# Side-chain edits to a minibinder for a Macrostomum lignano FABP domain

The binder covered a largely nonpolar surface on the FABP domain-containing protein of Macrostomum lignano, formed by a helix, a strand and the loops nearby. It was a helical miniprotein of 74 residues. All structures and binding effects described here were computed, and none has been tested by experiment.

Target sequence: MTENSALFGTWEGYKSENIEAVMEKAGASFLVKKVSSNANPTMTISKVDNKVIRIASKMLAFSVEQELELGGIRRFKPPQGDEQDCTAEWRDGKLLVFAGKPGADVRGPDGIVQTREVLDNGEMLLTMQAGDTVGHRWFKRK

Starting binder sequence: GDDEMALRFKTLLERIAELSEGGLDVDEAIEELAKFVNEIDEEDPEIAEEMDSWVKVTFKKNGLSASEFFALRR

Predicted starting complex, target first:
Amino acid sequence: MTENSALFGTWEGYKSENIEAVMEKAGASFLVKKVSSNANPTMTISKVDNKVIRIASKMLAFSVEQELELGGIRRFKPPQGDEQDCTAEWRDGKLLVFAGKPGADVRGPDGIVQTREVLDNGEMLLTMQAGDTVGHRWFKRK
Amino acid sequence: GDDEMALRFKTLLERIAELSEGGLDVDEAIEELAKFVNEIDEEDPEIAEEMDSWVKVTFKKNGLSASEFFALRR
């Protein structure tokens, strides 16, 4: 469970793969699915304290800010979606975020997993997984 | 197609947010957005309803009243 401070900072998305399929599997609405798959977000990742990570995302006309507790559960309501229970952890220098329906096992098979890692070239890769469906976003440090 | 429609909706919303941030008049952009959403409503009311929800959220986040937009919606 090793923190990677290289993930902290502001990241500008420039390329995405299979996001529409992941959003469909996750039950996203028509516009959420289409907007998400046709845009590249900017993300700011910061450490609030030893237990809390903040991720602020801006995509088009939407900005979303989330605070995640390492090893704990926090409930979150996205502006265009249902409530979720979320937890985060460090794993081999990668930040993993697990999300599920309120009260459900966030690590269970119906949950969504987002993995953020810094690649050898200094870019950030976000891997999003819903069941067997996997999508990716690539970011450059801003 | 559906991708083109979503991108145009995105662009119209972003224009309003940009004008608002710059302290500029947004009325013409609101009229254009309402006209577009009305056109979508003729073919797919469910998508237009979702667009209405996005407009409400976006306007609130930018300190704008959505009342003019909804007055122009049919």

In the starting model, binder helices 1 and 3 lay against the target's helical residues Phe30, Leu31, Lys34, Val35 and Asn38, and reached across to its Leu60, Phe62 and Gln80. Each new design was made from, and compared with, the best one so far, called the working design. All edits were in the binder.

## Helix 3 and its target contacts

The first design changed methionine 51 to valine, serine 53 to methionine and valine 57 to phenylalanine, and was predicted to destabilize the complex severely. Binder Met51 had packed against target Leu31, while Ser53 and Val57 had only grazed the target around Gln80. The variant could not be placed reliably on the target, so the damage could not be traced to any one edit.

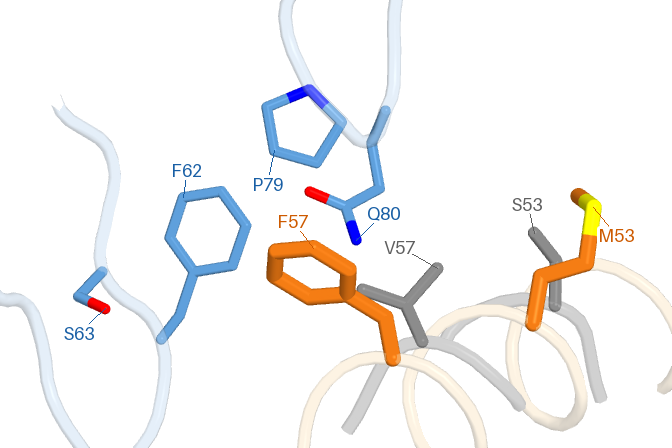
Valine 57 to phenylalanine and serine 53 to methionine near target Phe62, Ser63, Pro79 and Gln80, with old side chains in gray, new ones in orange and target residues in blue. Dashes in these pictures mark polar contacts in a single prediction; the text goes by what most predictions agree on, which may be fewer bonds.

Changing only valine 57 to isoleucine was predicted to improve binding. Valine had hardly reached target Phe62, Pro79 and Gln80, whereas isoleucine packed against all three. The extra methylene group probably filled a small gap while preserving the branched, nonpolar shape. Contacts also shifted elsewhere, with binder Lys10 gaining target Ala39 and binder Glu14 losing its packing on target Leu60. Ile57 entered the working design.

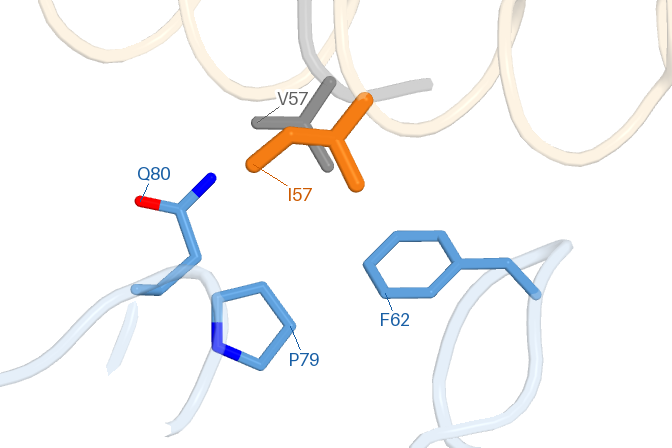
Valine 57 to isoleucine beside target Phe62, Pro79 and Gln80.

The edit of isoleucine 57 to tyrosine was predicted to be strongly deleterious. Tyrosine still packed on target Phe62 and Pro79 and formed a hydrogen bond to the backbone of target Ser63, but no longer packed on Gln80. Binder Lys61 and Asn62 also lost contacts with the target. An aromatic ring was probably too bulky here, which would also fit the earlier design containing Phe57. Ile57 was retained.

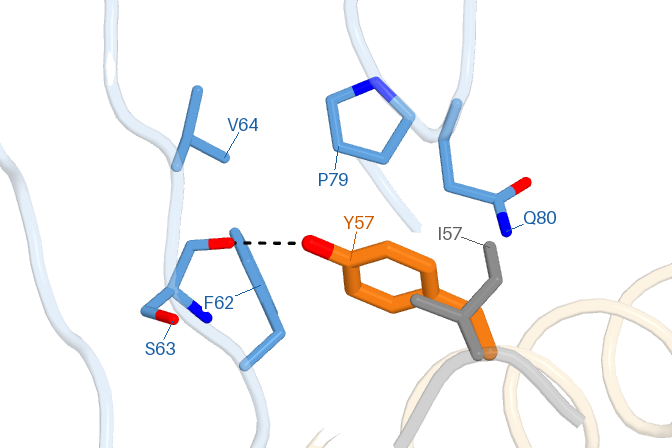
Isoleucine 57 to tyrosine among target Phe62, Ser63, Val64, Pro79 and Gln80.

Earlier in the same helix, isoleucine 47 to valine was predicted to be neutral. Both side chains packed against target Phe30, suggesting that this contact did not need the extra carbon. The working design was unchanged.

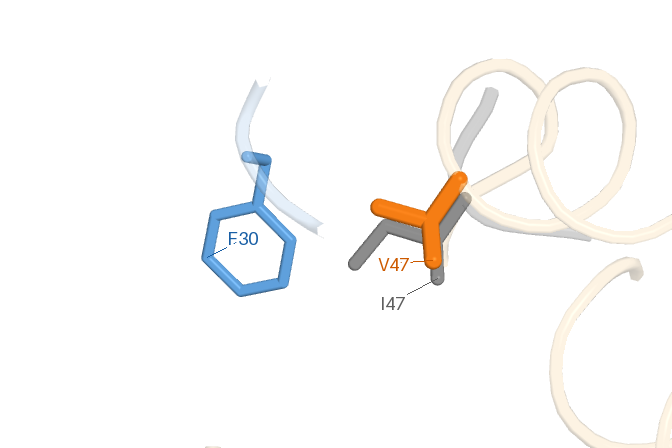
Isoleucine 47 to valine next to target Phe30.

## Helix 1 and the target loop at Leu60 and Ala61

Glutamate 14 to glutamine was predicted to impair binding. The glutamate had only brushed target Met59, Leu60 and Ala61, while glutamine packed on Leu60 and hydrogen-bonded to the Ala61 backbone. However, binder Asp2, Lys10 and Lys61 lost their packing on target Lys34, Ala39 and Phe62, respectively, although Lys61 gained a backbone hydrogen bond to target Ser63. The losses may have outweighed the gains, and the edit was set aside.

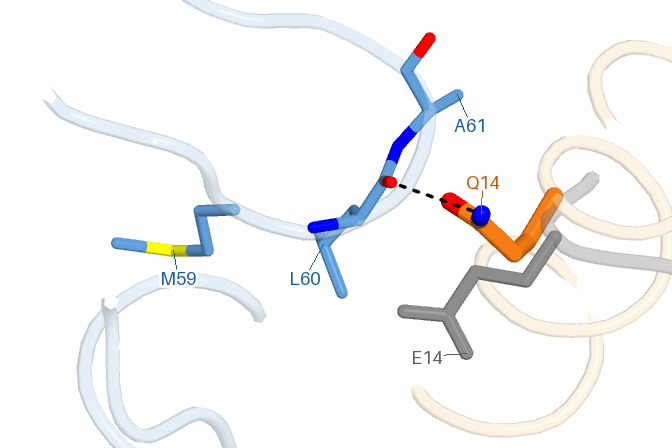
Glutamate 14 to glutamine near target Met59, Leu60 and Ala61.

The combination of leucine 13 to valine, methionine 51 to glutamate and threonine 58 to histidine was predicted to destabilize the complex greatly. Binder Leu13 had lain at the edge of the target loop, Met51 against target Leu31 and Thr58 against target Phe62. No dependable binding arrangement emerged for the variant. A charge beside Leu31 was one plausible cause, but the edits were not separated, and none was kept.

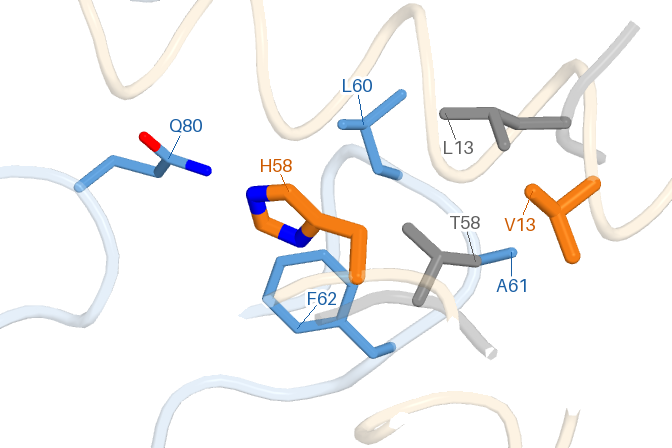
Threonine 58 to histidine and leucine 13 to valine, with the variant overlaid on the earlier design's pose near target Leu60, Ala61, Phe62 and Gln80.

The next design combined lysine 10 to alanine, glutamate 14 to glutamine and phenylalanine 69 to tyrosine, and was predicted to stabilize the complex. Binder Lys10 had packed on target Ala39 and Leu60, and Ala10 packed on Val35 and Leu60. Gln14 again hydrogen-bonded to the target Ala61 backbone, and now packed on both Leu60 and Ala61. Position 69, in helix 4, made no lasting target contact with either side chain. Binder Phe9, Leu13 and Trp54 gained packing on target Phe62, Ala61 and Pro79, respectively, while Trp54 lost its Leu60 contact and its hydrogen bond to Gln80.

Since Gln14 alone had been unfavorable, the gain appeared to depend on its companions. A short side chain at position 10 may have let helix 1 settle closer to the target, though that edit was never tried alone. All three edits joined the working design.

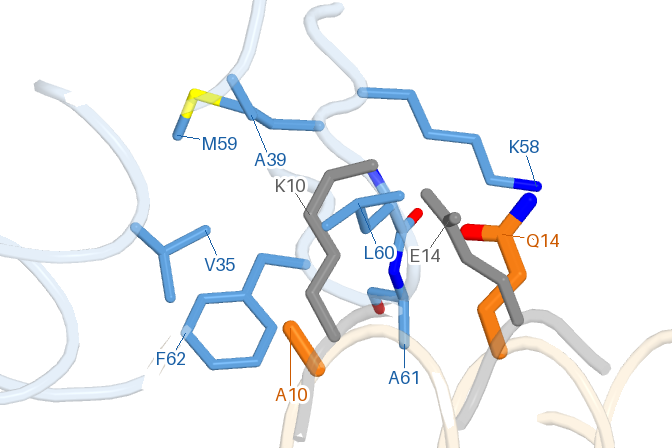
Lysine 10 to alanine and glutamate 14 to glutamine beside target Val35, Ala39, Leu60, Ala61 and Phe62.

## The rim and the outlying positions

In helix 4, alanine 66 to threonine was predicted to leave binding essentially unchanged. Neither residue had a steady contact with the target, and Ala66 stayed.

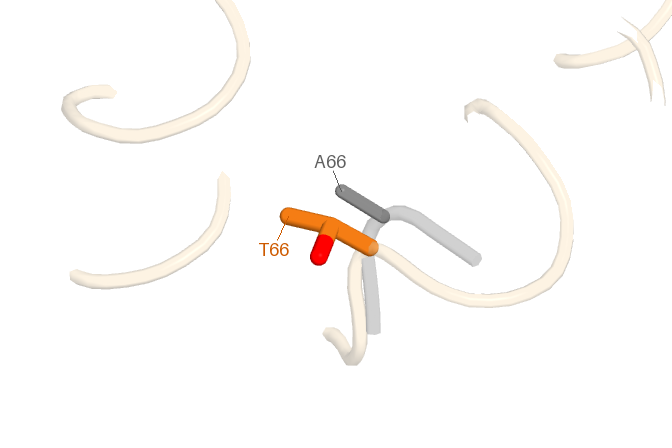
Alanine 66 to threonine, with no target residue close enough to be shown.

Aspartate 3 to threonine, glutamate 42 to lysine and leucine 64 to isoleucine were together predicted to be neutral. Binder Asp3 had formed a salt bridge with target Lys34 and a hydrogen bond to Asn38, but also sat near the like charge of target Glu20. Threonine kept only the packing on Asn38, so relief of repulsion may have offset the lost polar bonds. Binder positions 42 and 64 stayed out of steady contact. The edits were not adopted.

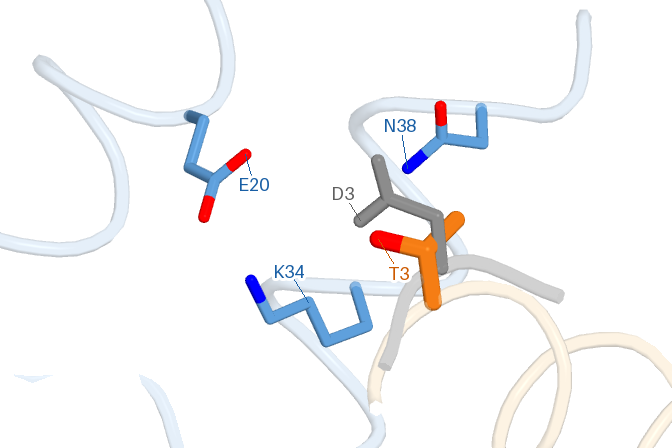
Aspartate 3 to threonine near target Glu20, Lys34 and Asn38.

## Contacts around target Phe30, Leu31 and Phe62

A design with phenylalanine 9 to tyrosine, leucine 13 to methionine and tryptophan 54 to phenylalanine was predicted to be deleterious. Binder Tyr9 preserved the contacts with target Leu31 and Phe62, but Met13 only skimmed target Ala61, where leucine had packed. Phe54 kept target Leu31, Phe62 and Gln80 and exchanged Pro79 for Val32, and binder Leu7 lost target Asn38. The smaller ring or the looser fit at Ala61 could each have contributed. The working design was retained.

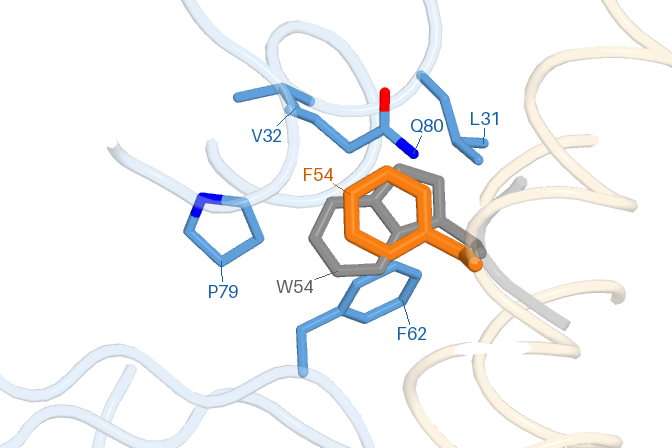
Tryptophan 54 to phenylalanine among target Leu31, Val32, Phe62, Pro79 and Gln80.

Isoleucine 47 to valine, repeated on the newer working design, was again predicted to be neutral. Packing on target Phe30 persisted with the shorter side chain, and Ile47 remained.

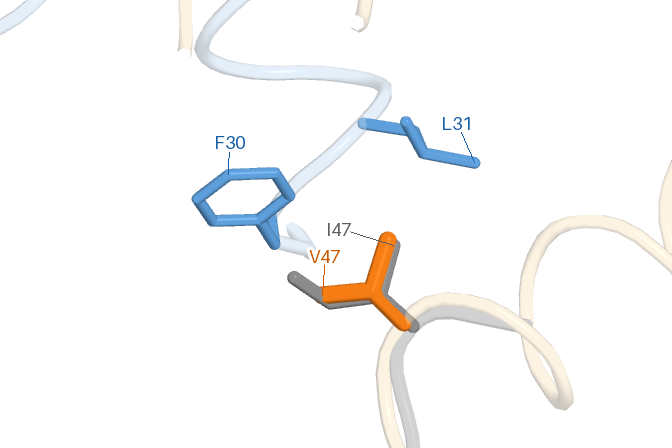
Isoleucine 47 to valine near target Phe30 and Leu31.

## The contact face of helix 1 and a site in helix 2

Changing alanine 10 to methionine, leucine 13 to alanine and glutamine 14 to phenylalanine was predicted to impair binding severely. Binder Met10 added target Phe62 to its contacts, but Ala13 no longer reached target Ala61, and Phe14 could not form the hydrogen bond to that residue's backbone. Binder Phe9 and Trp54 also lost target Phe62 and Pro79, respectively. The bulkier residues may have pushed the helix outward, although their effect was not separable from that of Ala13. None was carried forward.

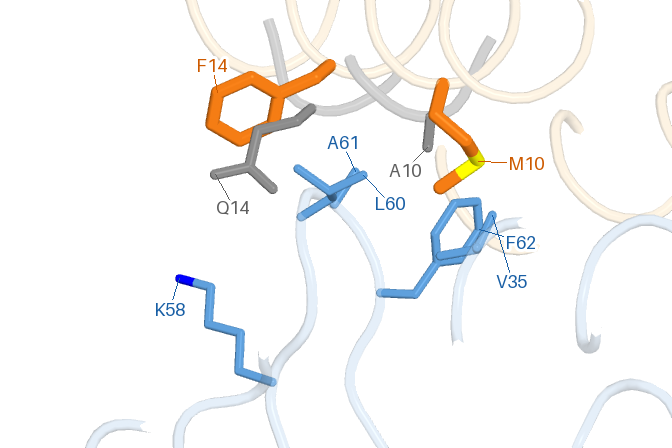
Alanine 10 to methionine and glutamine 14 to phenylalanine beside target Val35, Lys58, Leu60, Ala61 and Phe62.

Alanine 6 to valine, glutamine 14 to glutamate and arginine 15 to lysine were jointly predicted to destabilize the complex. Binder Ala6 had packed on target Lys34 alone, whereas valine also met Phe30, Leu31 and Val35. Glu14 kept the glutamine's contacts and added a salt bridge to target Lys58, and position 15 had no steady contact either way. Yet binder Ala10 lost target Val35 and binder Trp54 lost target Pro79, so the added contacts at position 6 may have reflected crowding. The edits were dropped.

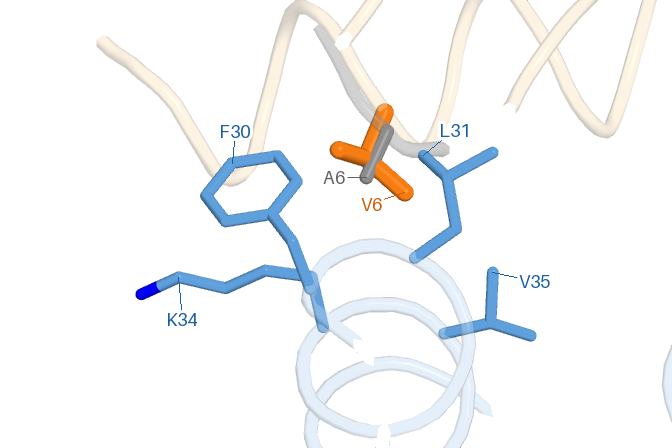
Alanine 6 to valine against target Phe30, Leu31, Lys34 and Val35.

The design with alanine 6 to methionine, leucine 7 to methionine and leucine 13 to proline was predicted to be highly deleterious. These binder positions had packed on target Lys34, Asn38 and Ala61, respectively, and the variant had no well-defined placement on the target. Proline lacks the backbone hydrogen that a helix needs and could have distorted helix 1, while Met6 could have crowded the target. The design was not kept.

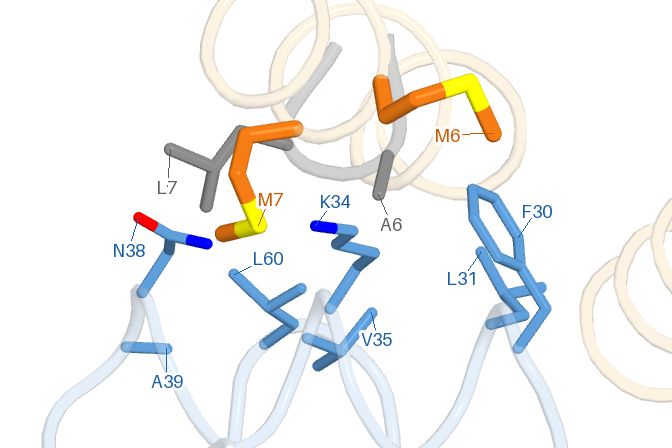
Leucine 7 to methionine and alanine 6 to methionine near target Phe30, Leu31, Lys34, Val35 and Asn38.

In helix 2, glutamate 28 to aspartate was predicted to have no appreciable effect. The edit preserved the charge at a position without steady target contact, and Glu28 stayed.

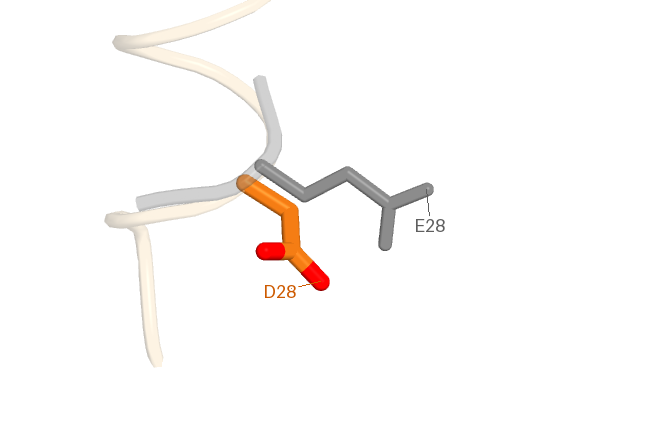
Glutamate 28 to aspartate, with no target residue near enough to be drawn.

Alanine 6 to leucine, made on its own, was predicted to destabilize the complex greatly. Alanine had fitted against target Lys34, but with leucine the binder could not be positioned with confidence. Together with the designs containing Val6 and Met6, this suggested that there was room for only a small side chain against the target helix. Ala6 was retained.

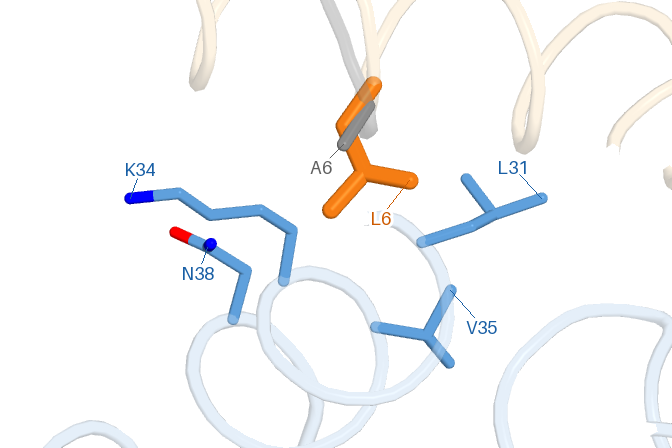
Alanine 6 to leucine beside target Leu31, Lys34, Val35 and Asn38.

## The resulting interface

The best design overall carried lysine 10 to alanine, glutamate 14 to glutamine, valine 57 to isoleucine and phenylalanine 69 to tyrosine. It was predicted to bind far better than the starting design, with a confidently modeled interface.

Final binder sequence: GDDEMALRFATLLQRIAELSEGGLDVDEAIEELAKFVNEIDEEDPEIAEEMDSWVKITFKKNGLSASEYFALRR

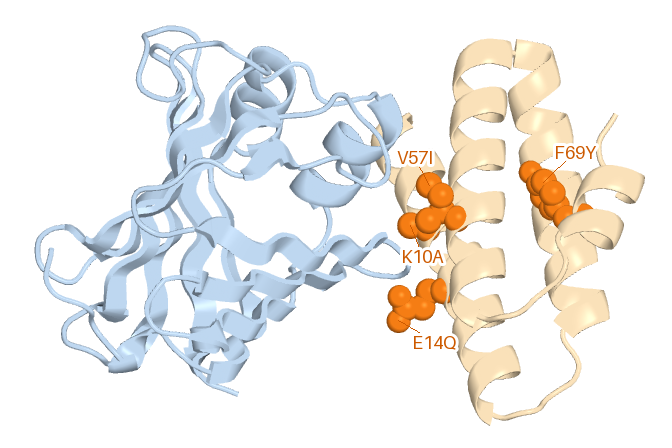
The whole final complex, with the target in pale blue, the binder in pale orange and the side chains that differ from the start as orange spheres.

The predictions favored a binder that covered target Phe30, Leu31 and Phe62 with nonpolar side chains, supplied here by Met5, Phe9, Ile47, Met51 and Trp54. Position 47 accepted either isoleucine or valine, while position 57, near target Pro79, did best with isoleucine. Helix 1 fared best with alanine at position 6 and with Ala10, Leu13 and Gln14 as a set, the glutamine being unfavorable as a lone edit. Polar contacts lay around this core, from binder Glu50 to target Ser29, Gln14 to the target Ala61 backbone and Lys61 to target Ser63, whereas the salt bridge from Asp3 appeared dispensable.

The predictions argued most directly against bulk at position 6 and an aromatic ring at position 57. Designs that replaced Leu13, Met51 or Trp54 also fared poorly, though always with other edits present. An added hydrogen bond or salt bridge did not ensure better predicted binding when packing was lost elsewhere.